Designing a minibinder for a Rhodospirillales nucleotidyl transferase domain

The target is a polymerase nucleotidyl transferase domain-containing protein from Rhodospirillales.

Target sequence: MKTVQDILPPDQAAQVVAYKAAVERELPGRVARVVLFGSRARGDATEDSDYDLAVYVRDMGDRLAVGETLSDAAYEYVLRGVFIRAIPFPASELEQEPHSELAENIAHDGVVVQ

Starting binder: MRRRRRLRRLLRRLWRSFFTYIYSLIYNEAKNKYKGLDPNSDEFWSLVQQEYKEYRKRQKQEIRDLLKKIKEEEE

Predicted structure:
Amino acid sequence: MKTVQDILPPDQAAQVVAYKAAVERELPGRVARVVLFGSRARGDATEDSDYDLAVYVRDMGDRLAVGETLSDAAYEYVLRGVFIRAIPFPASELEQEPHSELAENIAHDGVVVQ
Amino acid sequence: MRRRRRLRRLLRRLWRSFFTYIYSLIYNEAKNKYKGLDPNSDEFWSLVQQEYKEYRKRQKQEIRDLLKKIKEEEE
């Protein structure tokens, strides 16, 4: 399985892995998987491109509130010029066929953050 | 040092305001616009992401400009 270390420069991969760890601290036991998608995963990113992350969360609850938690965790990386866009998904979707354009793009382009 | 600390506080406030607060406003407006969709569904979230795209572009530019000012104060 390809991971972010296989496709990103080492320093960028390390930032994304550190973000995953920060999210795991904020949502203990609730992070099933983190997947990089979008232009950074496809290899066609510009300098201005976000790091688009799909975060698969167990026991989602209020999806907007989880999204806010993910955004707050990304602030430390803004100080370094690393713009993370983290989108929460129910962990159950890892076992399902994609049902939206967004989910299809993640399935097609996604790279696991380990 | 006092100006740099003030700029960093502004950056944190912009981050929370633009990425969190504006996003929730777009999310709540989308609930009215797409009443037939489950707000927790991927379909709904895809539409929210589309509507947020232009705001995010502007928010990122403002944050980049502020980061540049903070860097200049460190020199």

Every structure and binding outcome here comes from computation rather than measurement.

1. What verdict would you give I63L for binding the target, with the starting binder as the reference? Unfavourable; predicted binding goes down. I63, in the binder's second helix, rests against target F83. With leucine, the complex cannot be modelled reliably, so contacts cannot explain the loss.

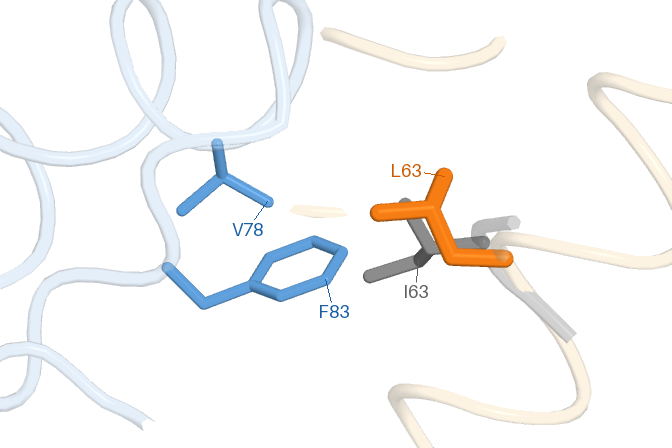
I63L beside target V78 and F83, with the old side chain gray, the new one orange and target residues blue. Each close-up shows one of several predicted models, with close polar atoms joined by dashes; the text follows the consensus of the predictions, so the two can differ.

2. What happens to affinity when Y23R is introduced into the binder? Predicted affinity rises. Y23, in the first helix, only grazes target L64, whereas arginine lies against it and forms a salt bridge with target E68. Binder F19 also settles onto target L64, G67 and E68, though a few contacts elsewhere lapse. A long, positive side chain seems to suit this mixed hydrophobic and acidic patch. Y23R joins the reference.

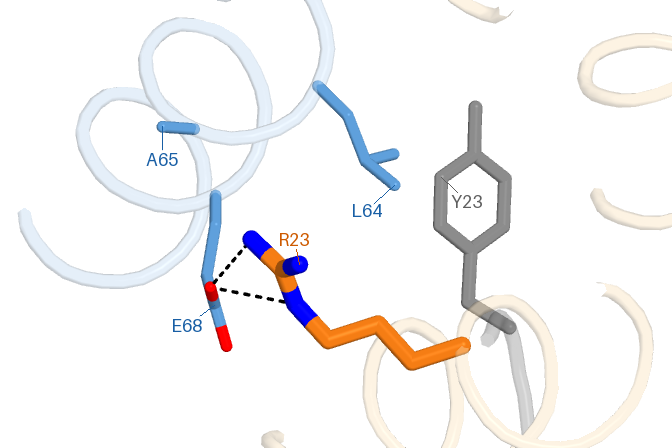
Y23R near target L64, A65 and E68, with the old binder overlaid on the new pose.

3. Is I22N expected to increase affinity? No; a large decrease is expected. First-helix I22 merely brushes target L64, and asparagine makes no lasting contact. Binder R23 loses its salt bridge to target E68. The effect may be indirect, since asparagine is polar and a poor helix former.

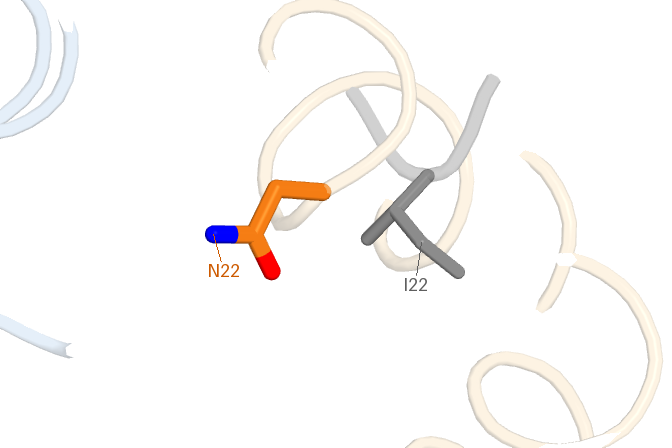
I22N, with the old binder overlaid on the new pose and no target residue near enough to draw.

4. Is the R12F, R23Q, Y52N variant likely to gain or lose affinity? It is likely to lose a great deal. F12 keeps the arginine's contacts with target Y75, but neutral Q23 gives up the salt bridge to target E68. In the second helix, short N52 loses the tyrosine's hydrogen bond to target D50 and its contact with R85. Either loss could contribute.

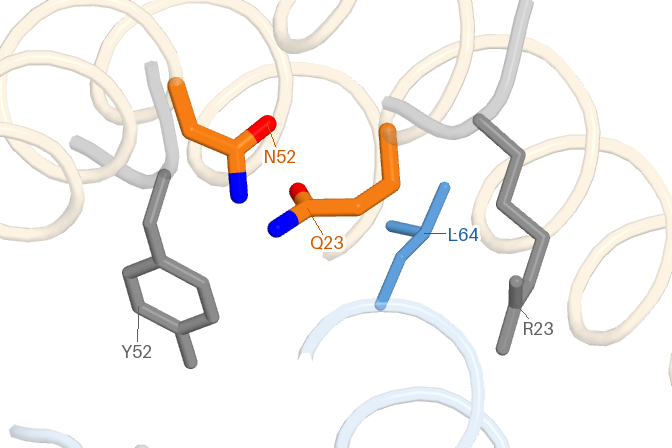
R23Q and Y52N with target L64, the old binder overlaid on the new pose.

5. How would you judge L11R, F44Y and L67F together? Strongly unfavourable; predicted binding drops sharply. In the reference, binder L11 and L67 cover target Y75 and L79 respectively, while F44 skims target L64. The variant yields no trustworthy model. Added charge or bulk may suit those hydrophobic contacts poorly, but the cause is unresolved.

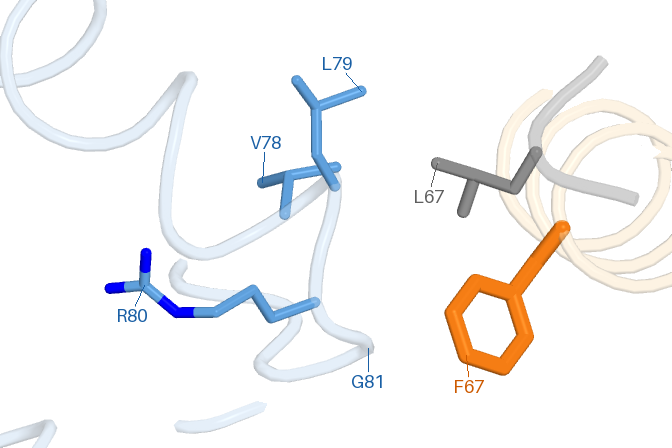
L67F beside target V78, L79, R80 and G81.

6. What happens to affinity with R8I, F19T and K60R? Predicted affinity falls steeply. I8 loses a backbone hydrogen bond to target Y75. Small T19 vacates the surface that phenylalanine covers across target L64, G67, E68 and S71. R60 keeps the salt bridge to target D50 but drops the hydrogen bond to D48's backbone. The missing ring is a plausible cause, though it is not tested alone.

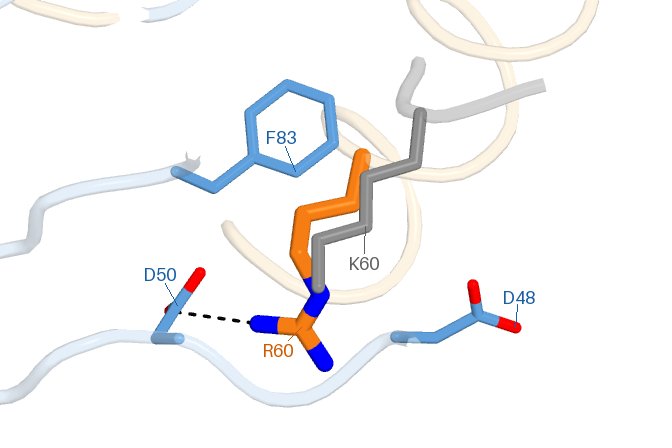
K60R beside target D48, D50 and F83.

7. Are R12V, R23Y and D42Y expected to increase affinity? No; a large decrease is expected. V12 still touches target Y75 but loses its backbone hydrogen bond, and Y23 forfeits the salt bridge to target E68. Early in the second helix, Y42 trades a salt bridge with target R63 and a hydrogen bond to H99 for contact with F89, E93 and A103. The added packing apparently cannot repay the polar losses.

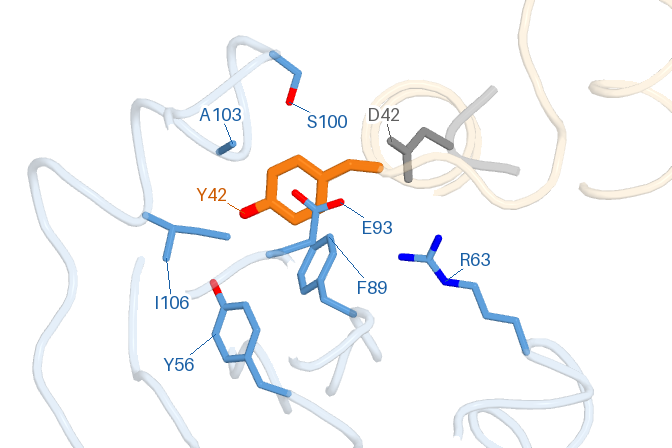
D42Y among target residues including R63, F89, E93 and A103.

8. Is the I26F, N40L, F44Y variant likely to gain or lose affinity? It is likely to lose affinity. F26 fits more closely against target L64, while Y44 makes no persistent contact. In the binder's loop, N40 hydrogen-bonds to the backbone of target G61 and R63, which a leucine side chain cannot do. Binder D42 also loses its salt bridge to target R63, suggesting that this end of the interface loosens.

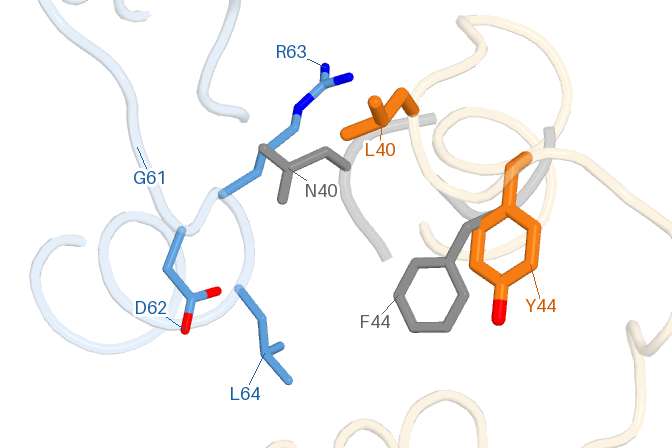
N40L and F44Y near target G61, D62, R63 and L64.

9. What verdict would you give R23Q, F44W and I63L? Unfavourable; predicted binding goes down. W44 gains contact with target L64, but Q23 lacks the charge to pair with target E68, and L63 keeps target F83 while letting go of V78. Both R23Q and I63L appear in earlier setbacks, so tryptophan's own effect is unknown.

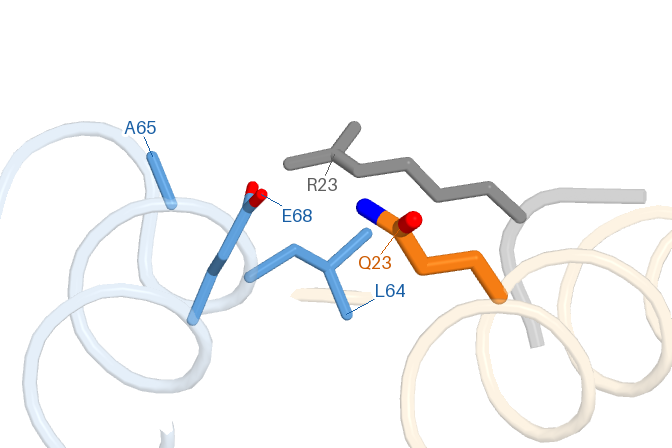
R23Q near target L64, A65 and E68.

10. What happens to affinity with D42G, K60R and L67Q? Predicted affinity falls sharply. Glycine removes the side chain that binds target R63 and H99, leaving a backbone hydrogen bond to E93. R60 again misses target D48. Q67 swaps hydrophobic contact with target L79 for a bond to its backbone and contact with G81 and F83. The binder repositions and its R23 separates from target E68, so the cost may be widely spread.

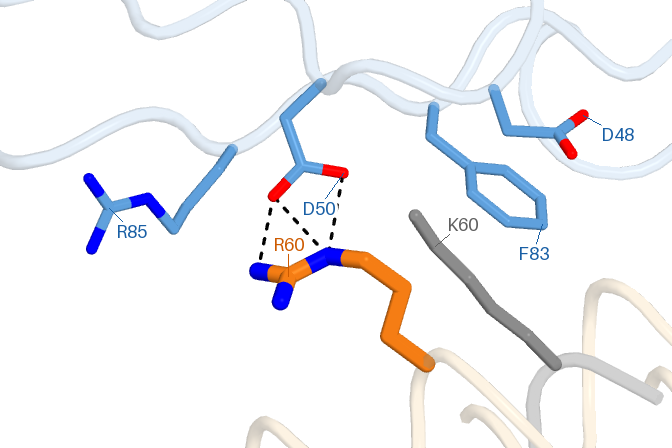
K60R beside target D48, D50, F83 and R85.

11. Are L11Y, F19N and K53Q expected to increase affinity? No; a large decrease is expected. The changes replace the leucine against target Y75, the ring spanning target L64 to S71, and a lysine with no regular partner. No dependable complex emerges. Losing the F19 ring is again a suspect, without proof.

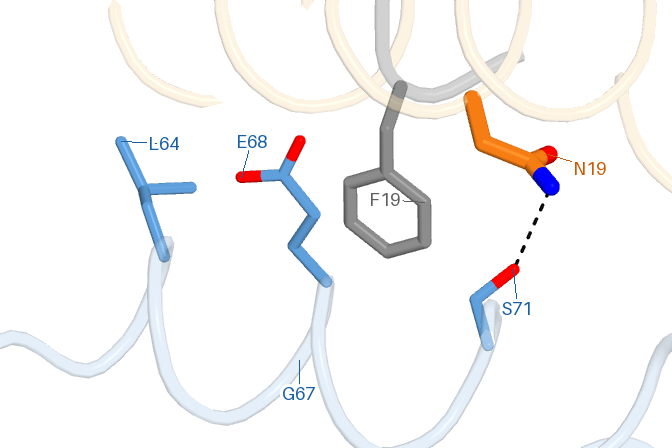
F19N beside target L64, G67, E68 and S71.

12. Is the W15Y, D42E, R56F variant likely to gain or lose affinity? It is likely to gain a great deal. Y15 preserves the hydrogen bond to target S71's backbone and the contacts with Y75 and V78, while fitting closer to S71. The longer E42 gives up target R63 but adds hydrogen bonds to the backbone of H99 and S100, despite staying near negative E93. R56 has no stable partner in the reference, whereas F56 lies across target D50, F83, I84 and R85. Filling that surface and gripping the target's loop may both help, but no change is isolated. All three join the reference.

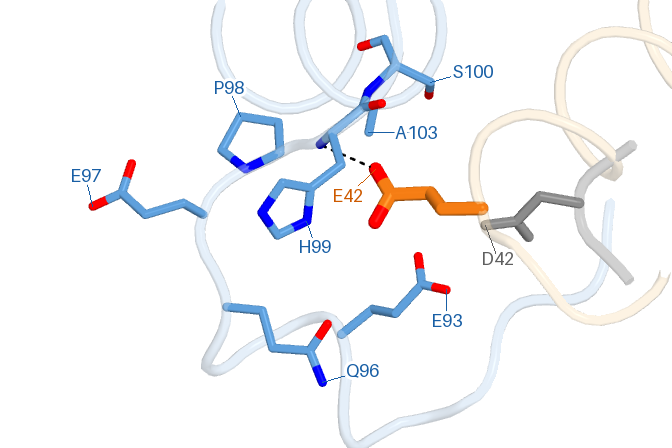
D42E beside target E93, A103 and the loop from Q96 to S100.

13. How would you judge R8Y? Neutral; predicted binding is essentially flat. R8, early in the first helix, now only skims target Y75 and L79. Tyrosine rests on L79, but this peripheral contact seems to add little, and the reference keeps R8.

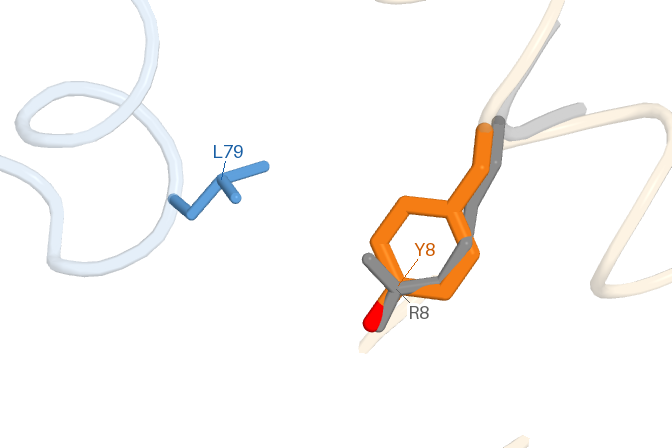
R8Y beside target L79.

14. What happens to affinity with Y15V, W45I and K60Y? Predicted affinity falls steeply. V15 retains only target Y75. I45 loses the tryptophan's contact with target I87 and F89 and cannot donate its hydrogen bond to P88's backbone. Y60 abandons target D48 and D50, and the binder sits differently. Several likely anchors go at once, so none can take the blame alone.

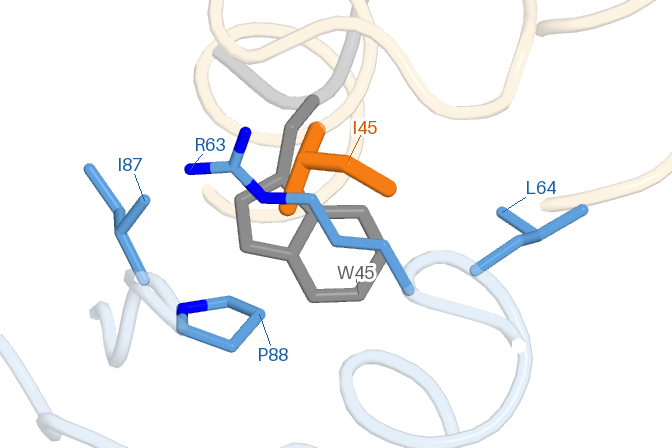
W45I near target R63, L64, I87 and P88, with the old binder overlaid on the new pose.

15. Are A30N, K53A and R64Q expected to increase affinity? No; a large decrease is expected. Binder position 30 stays off the target. A53 removes a positive charge near target R85, but also most of the contact there. Q64 keeps target F83 while losing the salt bridge and hydrogen bond to D48, plausibly a major cost. Binder R16 and T20 also lose their bonds to target D72.

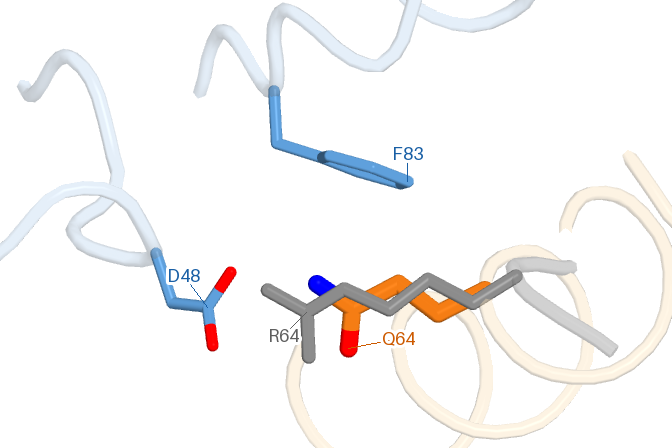
R64Q beside target D48 and F83.

16. Is the T20R variant likely to gain or lose affinity? It is likely to lose affinity. First-helix T20 touches target E68 and hydrogen-bonds to D72. Arginine forms salt bridges with both and reaches target S71, while binder Y52 loses its hydrogen bond to S71. Crowding may outweigh the attractive charges, though the contacts do not settle this.

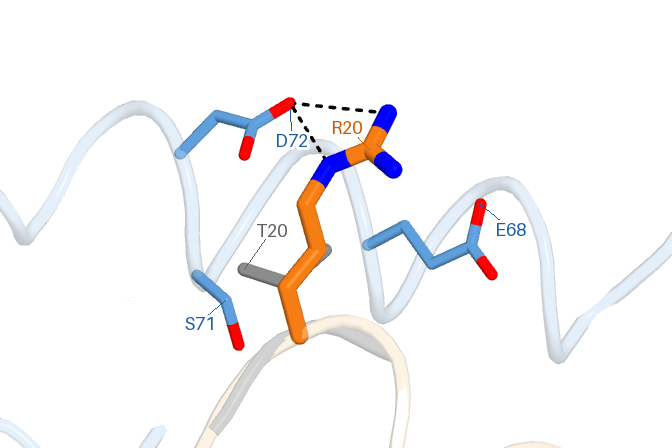
T20R beside target E68, S71 and D72.

17. What verdict would you give S46K? Unfavourable; predicted binding goes down. Second-helix S46 lightly touches target S100 and L102, and lysine presses against L102. Binder E42 pairs with target R63 but loses its bond to H99's backbone, while binder W45 loses target F89 and its bond to P88. The longer side chain probably unsettles these neighbours.

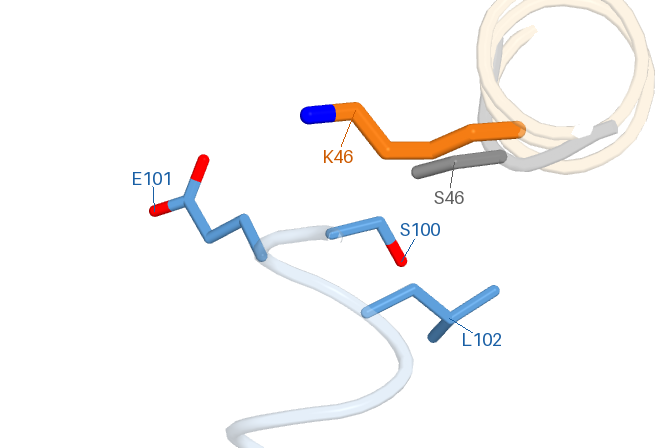
S46K beside target S100, E101 and L102.

The best design is the round 12 variant, carrying W15Y, Y23R, D42E and R56F. It is predicted to bind far better than the start, with a confidently modelled interface.

Final binder: MRRRRRLRRLLRRLYRSFFTYIRSLIYNEAKNKYKGLDPNSEEFWSLVQQEYKEYFKRQKQEIRDLLKKIKEEEE

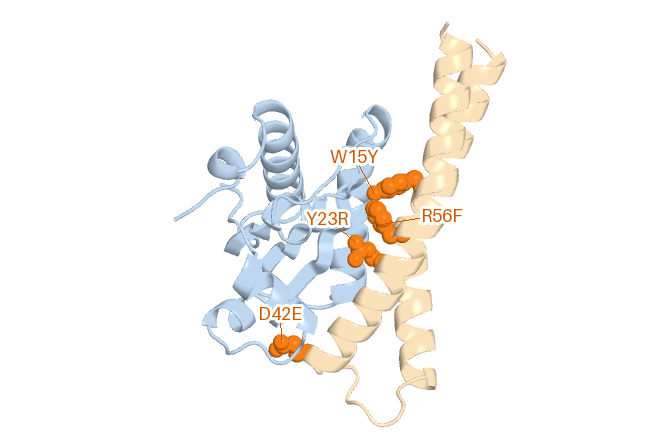
The final complex, with the target pale blue, the binder pale orange and the changed side chains as orange spheres.

The predictions favor a first helix that follows the target's helix from L64 to L79. On the binder, that means hydrophobic L11, aromatic Y15 and F19, R16 and compact T20 facing target D72, and arginine at 23. In the final model, R23 hydrogen-bonds to target S71 and the backbone of G67 and A86, so its value may extend beyond pairing with E68.

Along the second helix, they favor E42 at the target's H99 loop, W45 over target I87 to F89, Y52 bonding to target S71, and aromatic F56 across target F83 to R85. Positive K60 and R64 meet target D50 and D48, while hydrophobic I63 and L67 cover target F83, V78 and L79. Many of these preferences rest on combined changes and remain tentative.

The predictions argue against asparagine at binder position 22, leucine at 63, long positive side chains at 20 or 46, and combinations that strip away aromatic anchors or the partners of the target's acidic residues. A new contact appears to help only when the surrounding interface can accommodate it.